# Side-chain swaps in a minibinder against a CNP1-like protein

The target was a CNP1-like family protein from *Polynucleobacter necessarius*, possibly a single domain of it.

Target sequence: MHPQASLVPFYVSQRTIFKFAVDTNSIQIGADSVTRYIVVITNPSGGQQTQYEGICCDSFQWRLYGTLENNSWKENPLSSWRAIQSDIANRYQAALAQGAFCNFNNQEKSIRAILQSLNPKEFNGGTKPTNSFGEMN

Starting binder, 87 residues: MIEEIAEEIYNMIMKNFRKNYLPEFKEALSKAKTEKEKKDIVKFVKRMLIFNFFSGYLPDVSIEDAVEIRKKVAKKLYEKLLEIANQ

Predicted structure:
């Protein structure tokens, strides 16, 4: 895993003590319409946790498949689909879904559209992106 | 006060845990064959609950206080989840 070159930070909330980044090389859309991705969560001391997750746009659900521990994936023992409840928890999942993975019709976006949402540097139109940890124009 | 804020957050996380995770937690524990497997499940679930909750909720406090609050909540959660796992 090589997170520095492909990690794109994204804004979640002023109230979180964590920093969030998505590995753009990991993003895949399955035949089941699930967007699967690796997210890296960094705590205030600089320690990191790397997670493999899925988001289903039309049901607004997420699933934690596992975490990376000692260079091997450890499966989540409670790996079921769960609602994204952004008013209580899951704000980073909501940020990814609403800011990058899902369109206004609650359908999955293409890989190209997702990458454009996450890294607007390649867009010459000049409007500020919704990704709070990306560059601002 | 940090202790009061940590207790409040711990209670909010446990309310969500009991509502949405407890049956699945108990099922995962029933499949564990060793004490190490039980502890690994407890540690995984504690970490998951912490990351999910703290992704968007903290009182308006300093970074230093927020770090300390997270540590206290994590300890409370681990102890409680382990207690449930040993019942």

The site comprised target strands bearing Phe20, Trp62 and Leu64, loop segments at Arg15–Phe18 and Asn76–Arg82, and a helix at Arg91–Gln93. All structures and binding outcomes were computed, not measured. Each candidate carried swaps in the binder and was compared with the reference, the best design up to that point.

## Helix 1 at the target's Leu78

Phe25Tyr added a hydroxyl to a ring that only grazed the target's Leu78. Predicted affinity was maintained, and the starting design remained the reference. Tyrosine made the same marginal contact, so its hydroxyl apparently had little to add.

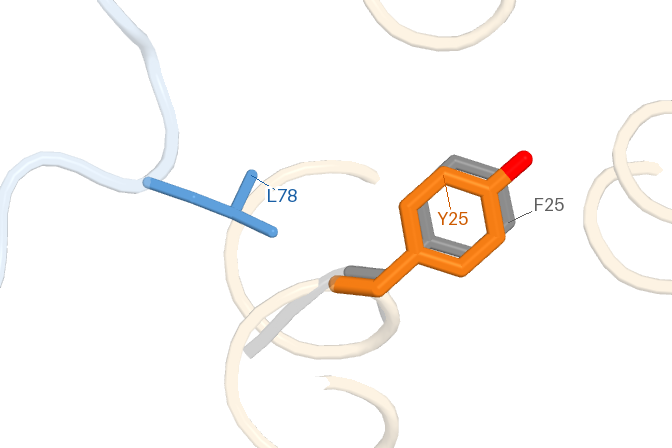
Phe25Tyr beside target Leu78, with the old side chain gray, the new one orange and target residues blue. Throughout, dashed lines are the polar contacts of just the one model drawn; the text counts only contacts that most of the models share.

Tyr21Trp enlarged a ring that rested against the target's Leu78 and Arg82. This variant was predicted to bind worse. Tryptophan kept those partners and reached the target's Trp62, so lost contacts did not explain the result; the larger ring may have fitted awkwardly.

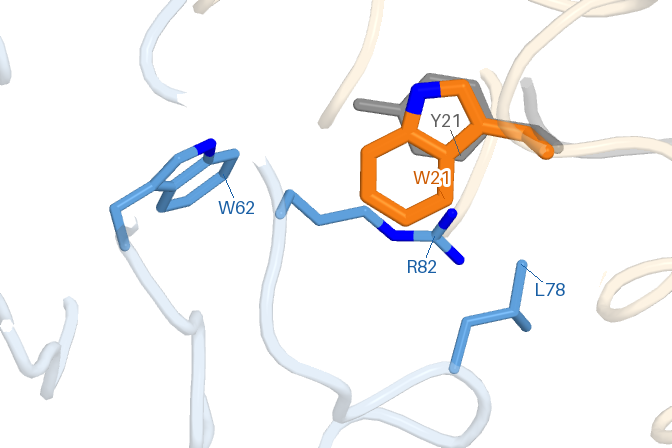
Tyr21Trp with target Trp62, Leu78 and Arg82.

## Helix 2 and the following loop

Phe51Ile replaced a ring lying against the target's Phe18, Ile41 and Gln49. With this swap the binder was expected to bind more strongly, and it became the reference. Isoleucine touched the same residues, although binder Gly56 lost a backbone hydrogen bond to target Arg91. A compact, branched side chain may have suited this largely hydrophobic patch better.

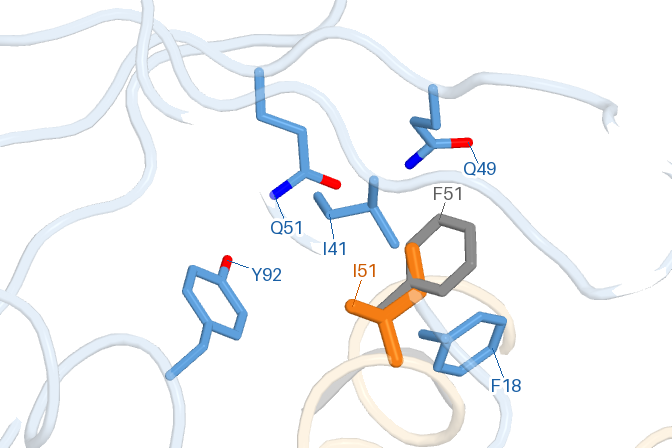
Phe51Ile with target Phe18, Ile41, Gln49 and Tyr92.

Asn52Ser shortened a residue that contacted target Trp62 and hydrogen-bonded to target Gln93. The computed verdict was unchanged binding, and asparagine stayed. Serine bonded to the target's Asn90 instead, which probably offset the losses.

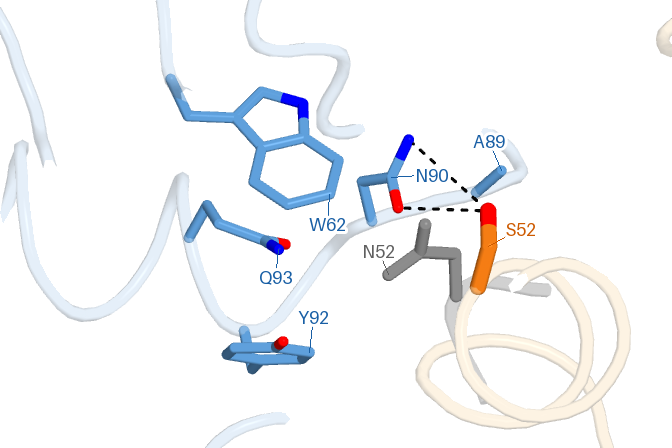
Asn52Ser with target Trp62, Asn90 and Gln93.

Ser55Met altered a loop residue that nestled against the target's Phe20 and Tyr92 and hydrogen-bonded to its Arg91 backbone. Predicted affinity worsened. Methionine reached target Phe18 but gave up the hydrogen bond, while binder Phe54 lost contact with Phe18. A long nonpolar chain may have crowded a spot suited to a small polar one.

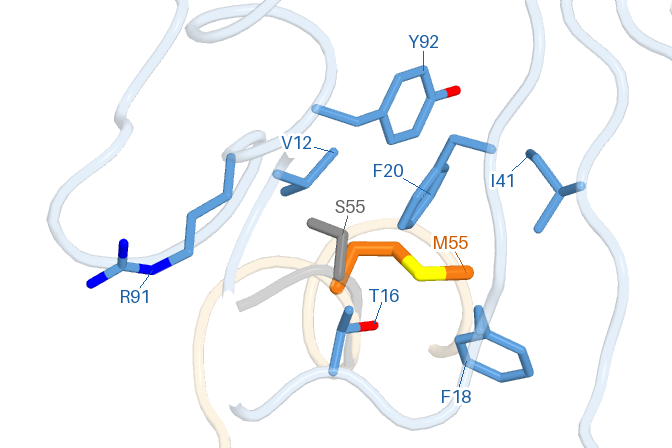
Ser55Met with target Phe18, Phe20, Arg91 and Tyr92.

Phe44Tyr modified a ring set against the target's Leu64, Thr67, Asn76 and Pro77. The variant bound better in the model and became the reference. Tyrosine hydrogen-bonded to the target's Thr67 backbone and traded Leu64 for contacts with its Lys74 and Glu75. The hydroxyl probably helped by supplying a polar partner while preserving aromatic packing.

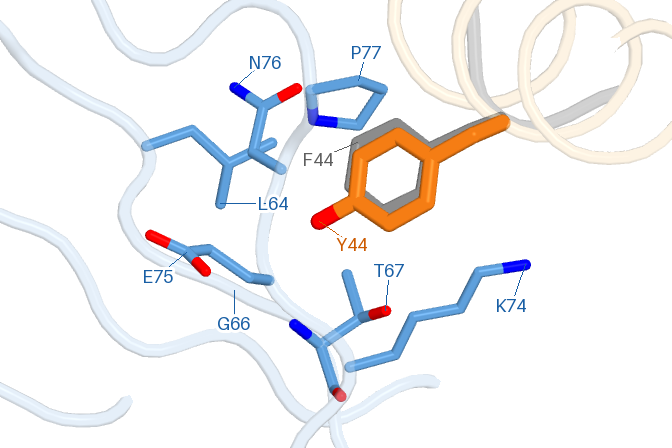
Phe44Tyr with target Leu64, Thr67, Lys74 and Pro77.

## Loop position 58 and the flanking helices

Leu58Gln made polar a residue that lay against the target's Arg15 and Ile17, its backbone hydrogen-bonded to Arg15. So edited, the binder was expected to bind less strongly. Glutamine bonded to target Ser13 but lost the Ile17 contact and the backbone bonding, suggesting that a hydrophobic side chain seated this loop better.

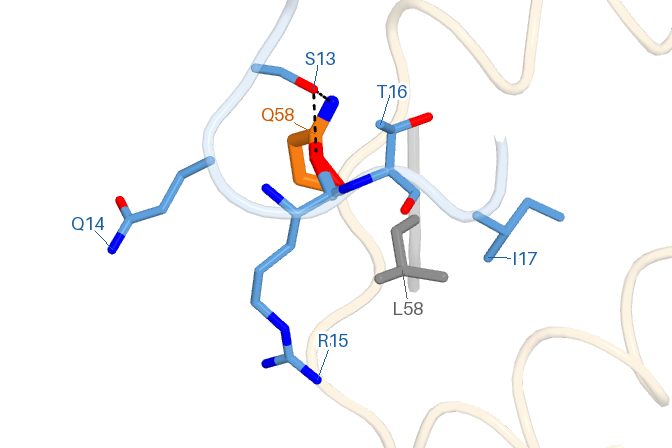
Leu58Gln with target Ser13, Arg15 and Ile17.

Glu27Lys + Leu58Gln + Val67Ile combined that swap with changes at Glu27, which had no stable target contact, and Val67, which touched target Pro44. The predicted verdict was greatly reduced binding. All three positions kept their contact patterns, but binder Tyr21 left target Leu78, and binder Glu24 lost hydrogen bonds to the target's Ser79 and Ser80 backbone. Loosening of helix 1 may have contributed, though it could not be traced to one swap.

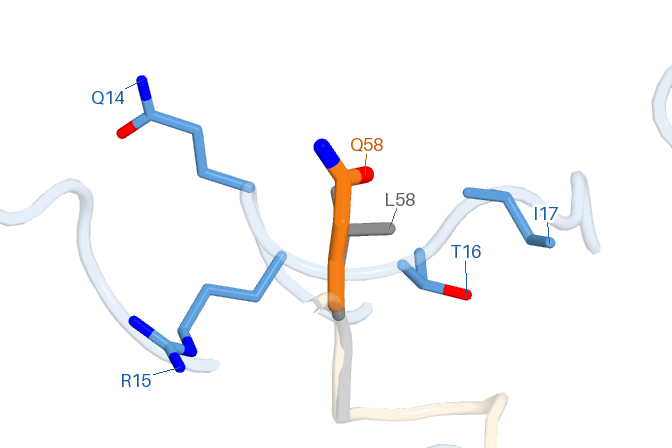
Leu58Gln with target Arg15, Thr16 and Ile17.

Phe25Ile + Arg47Lys + Arg70Met changed residues that, respectively, brushed target Leu78, formed a salt bridge with target Glu69 and touched target Ile17. Modelled affinity fell sharply. Ile25 packed more closely and Met70 added target Phe18, but Lys47 exchanged the salt bridge for a hydrogen bond to target Gln49. Binder Tyr44 also lost its hydrogen bond, and Tyr21 its Leu78 contact. Together these losses may have outweighed the added packing.

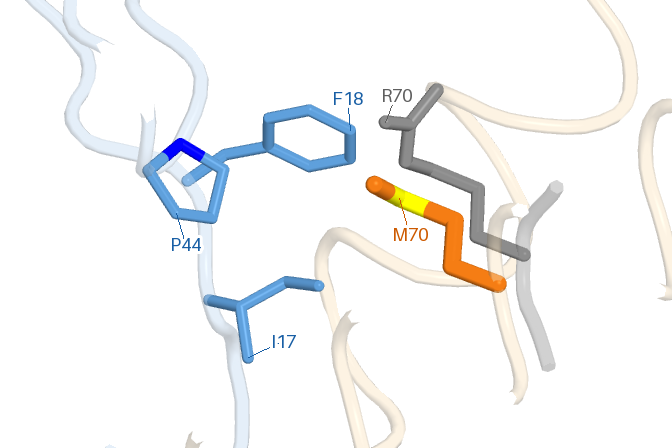
Arg70Met with target Ile17, Phe18 and Pro44.

Tyr44Trp + Arg47Leu + Ser55Asn replaced the binder's partners for the Thr67 backbone, Glu69 and the Arg91 backbone. This variant was predicted to bind far worse. Asn55 preserved serine's hydrogen bonding, but Trp44 packed broadly without bonding to Thr67, and Leu47 could form no salt bridge. The binder's Tyr21 and Glu24 again lost contacts. Extra nonpolar surface apparently did not make up for the missing polar interactions.

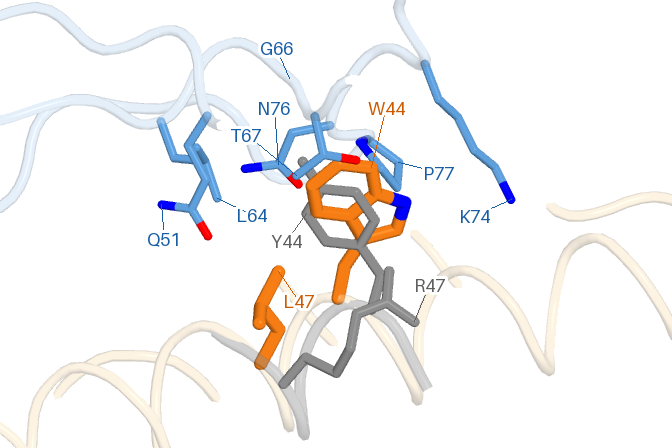
Tyr44Trp and Arg47Leu with target Gln51, Leu64, Thr67 and Pro77.

Leu58Lys put a positive charge in place of the leucine against target Arg15 and Ile17. The binder was then expected to bind less strongly. Lysine kept both partners and added target Thr16, while binder Glu24 lost its bonds to the target backbone. Like glutamine, lysine may have been too polar here, and repulsion from Arg15 was also possible.

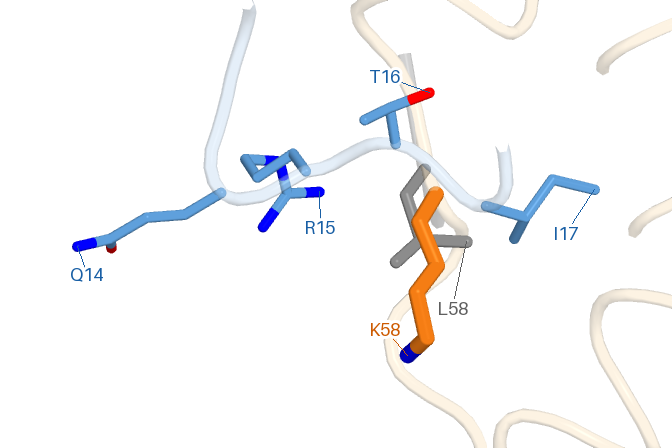
Leu58Lys with target Arg15, Thr16 and Ile17.

Asn20Tyr + Tyr44Gln + Leu58Tyr replaced an asparagine bonded to target Arg82 and Gln85, the ring at target Thr67, and the same leucine. The computed verdict was essentially unchanged binding, so the reference stood. Tyr20 kept only its backbone bond to Arg82, Gln44 bonded to the target's Glu75 backbone, and Tyr58 retained only Ile17. Gains elsewhere, including a salt bridge from binder Asp40 to target Lys74, may have compensated.

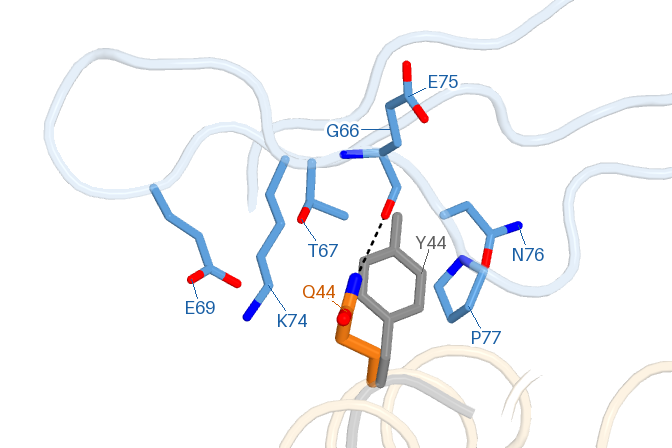
Tyr44Gln with target Thr67, Lys74, Glu75 and Pro77.

## The interface rim and the target's Phe18

Lys39Glu reversed a charge on helix 2 that had no stable target contact. Predicted affinity was maintained, and the reference did not change. Glutamate also found no partner, consistent with a position outside the interface.

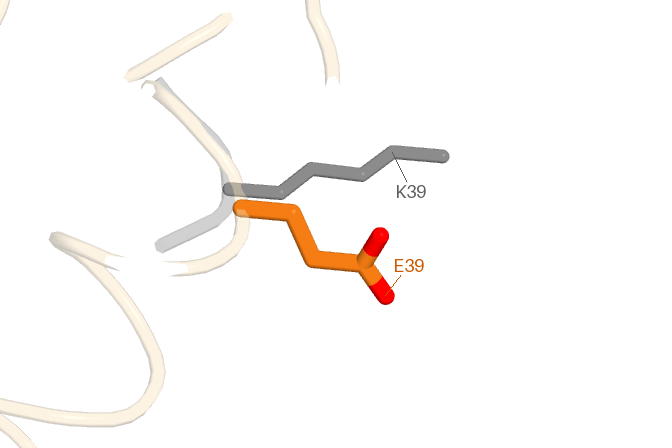
Lys39Glu, with no target residue close enough to be drawn.

Asn16Asp + Lys39Glu + Arg70Met paired that reversal with swaps at Asn16, which skimmed the target's Gln85 and Ile88, and Arg70, which touched its Ile17. The variant was predicted to bind better and became the reference. Asp16 remained marginal, while Met70 and binder Ile51 both gained contact with target Phe18. Better hydrophobic packing was a plausible cause, but Met70 was never tested alone and had also appeared in a much poorer candidate.

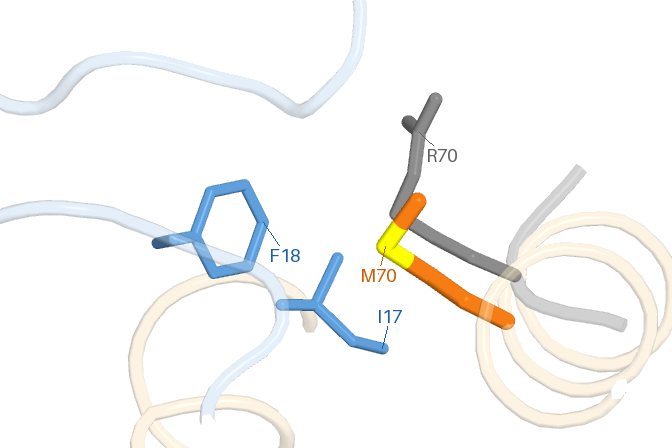
Arg70Met with target Ile17 and Phe18.

## Contacts at the target's Arg82, Ile41 and Arg15

Tyr21Trp + Ile51Leu + Tyr57Trp changed the residues resting, respectively, on target Leu78 and Arg82, target Phe18 and Ile41, and target Arg15. With these swaps the binder was expected to bind far less strongly. Leu51 added target Tyr92, but Trp21 lost Leu78, Trp57 made only glancing contacts, and binder Tyr44 lost its hydrogen bond. Trp21, unfavorable by itself earlier, probably accounted for part of the decline.

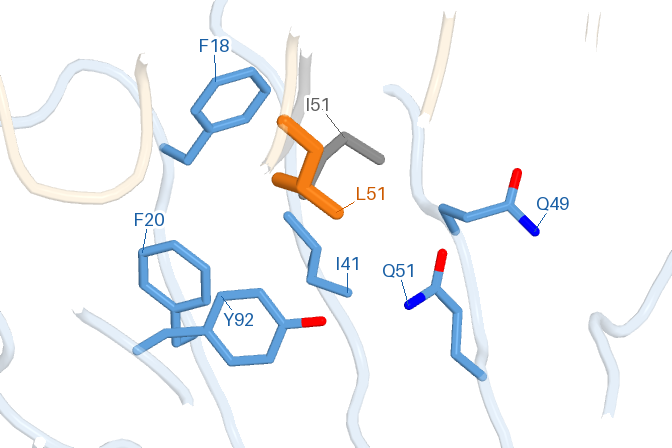
Ile51Leu with target Phe18, Ile41 and Tyr92.

Tyr21His placed a smaller, more polar ring where tyrosine spanned target Leu78 and Arg82. The predicted verdict was reduced binding. Histidine hydrogen-bonded to Arg82 but no longer reached Leu78, and binder Ile51 lost target Phe18. Taken with the tryptophan result, this suggested that tyrosine's size and shape fitted best.

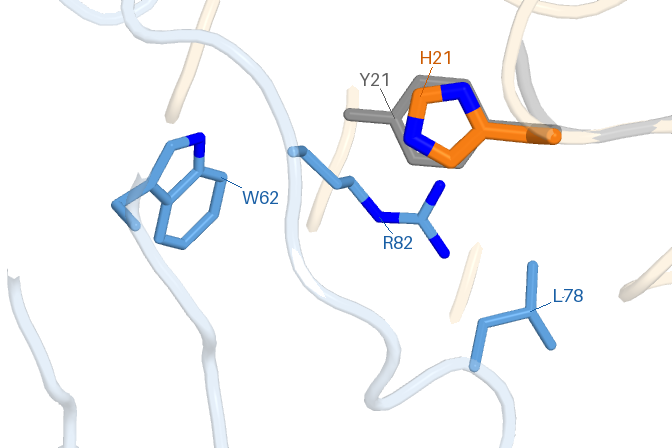
Tyr21His with target Trp62, Leu78 and Arg82.

## The overall interface

The best design carried Asn16Asp + Lys39Glu + Phe44Tyr + Phe51Ile + Arg70Met. It was predicted to bind far better than the starting design, with a confidently modelled interface.

Final sequence: MIEEIAEEIYNMIMKDFRKNYLPEFKEALSKAKTEKEKEDIVKYVKRMLIINFFSGYLPDVSIEDAVEIMKKVAKKLYEKLLEIANQ

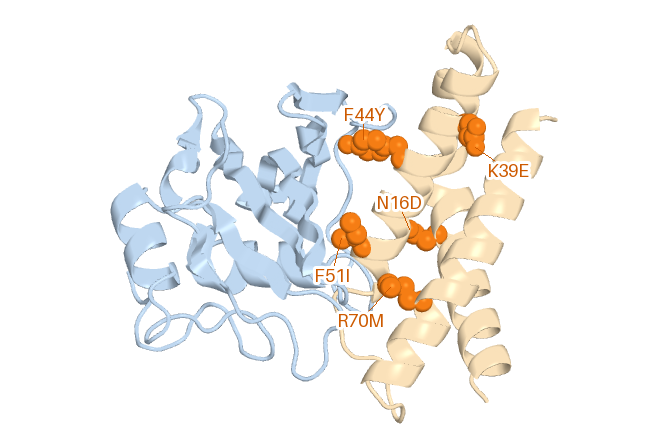
The final complex, with the target pale blue, the binder pale orange and side chains that differ from the start as orange spheres.

The predictions favored hydrophobic cover for the target's Ile17, Phe18 and Ile41, supplied by binder Ile51, Phe54 and Met70, although only isoleucine's benefit was isolated. They also favored tyrosine at binder position 44, hydrogen-bonded to the target's Thr67 backbone, and at 21, spanning its Leu78 and Arg82. A small polar residue suited position 55, and leucine was preferred to glutamine or lysine at 58.

Binder Glu24, bonded to target Ser79, Ser80 and Arg82, and binder Arg47, paired with target Glu69, appeared worth preserving, though neither was swapped alone. Positions 25, 39 and 52 tolerated the single swaps tried. The predictions argued against tryptophan or histidine at 21, methionine at 55, and combinations that gained packing at the expense of established hydrogen bonds and salt bridges.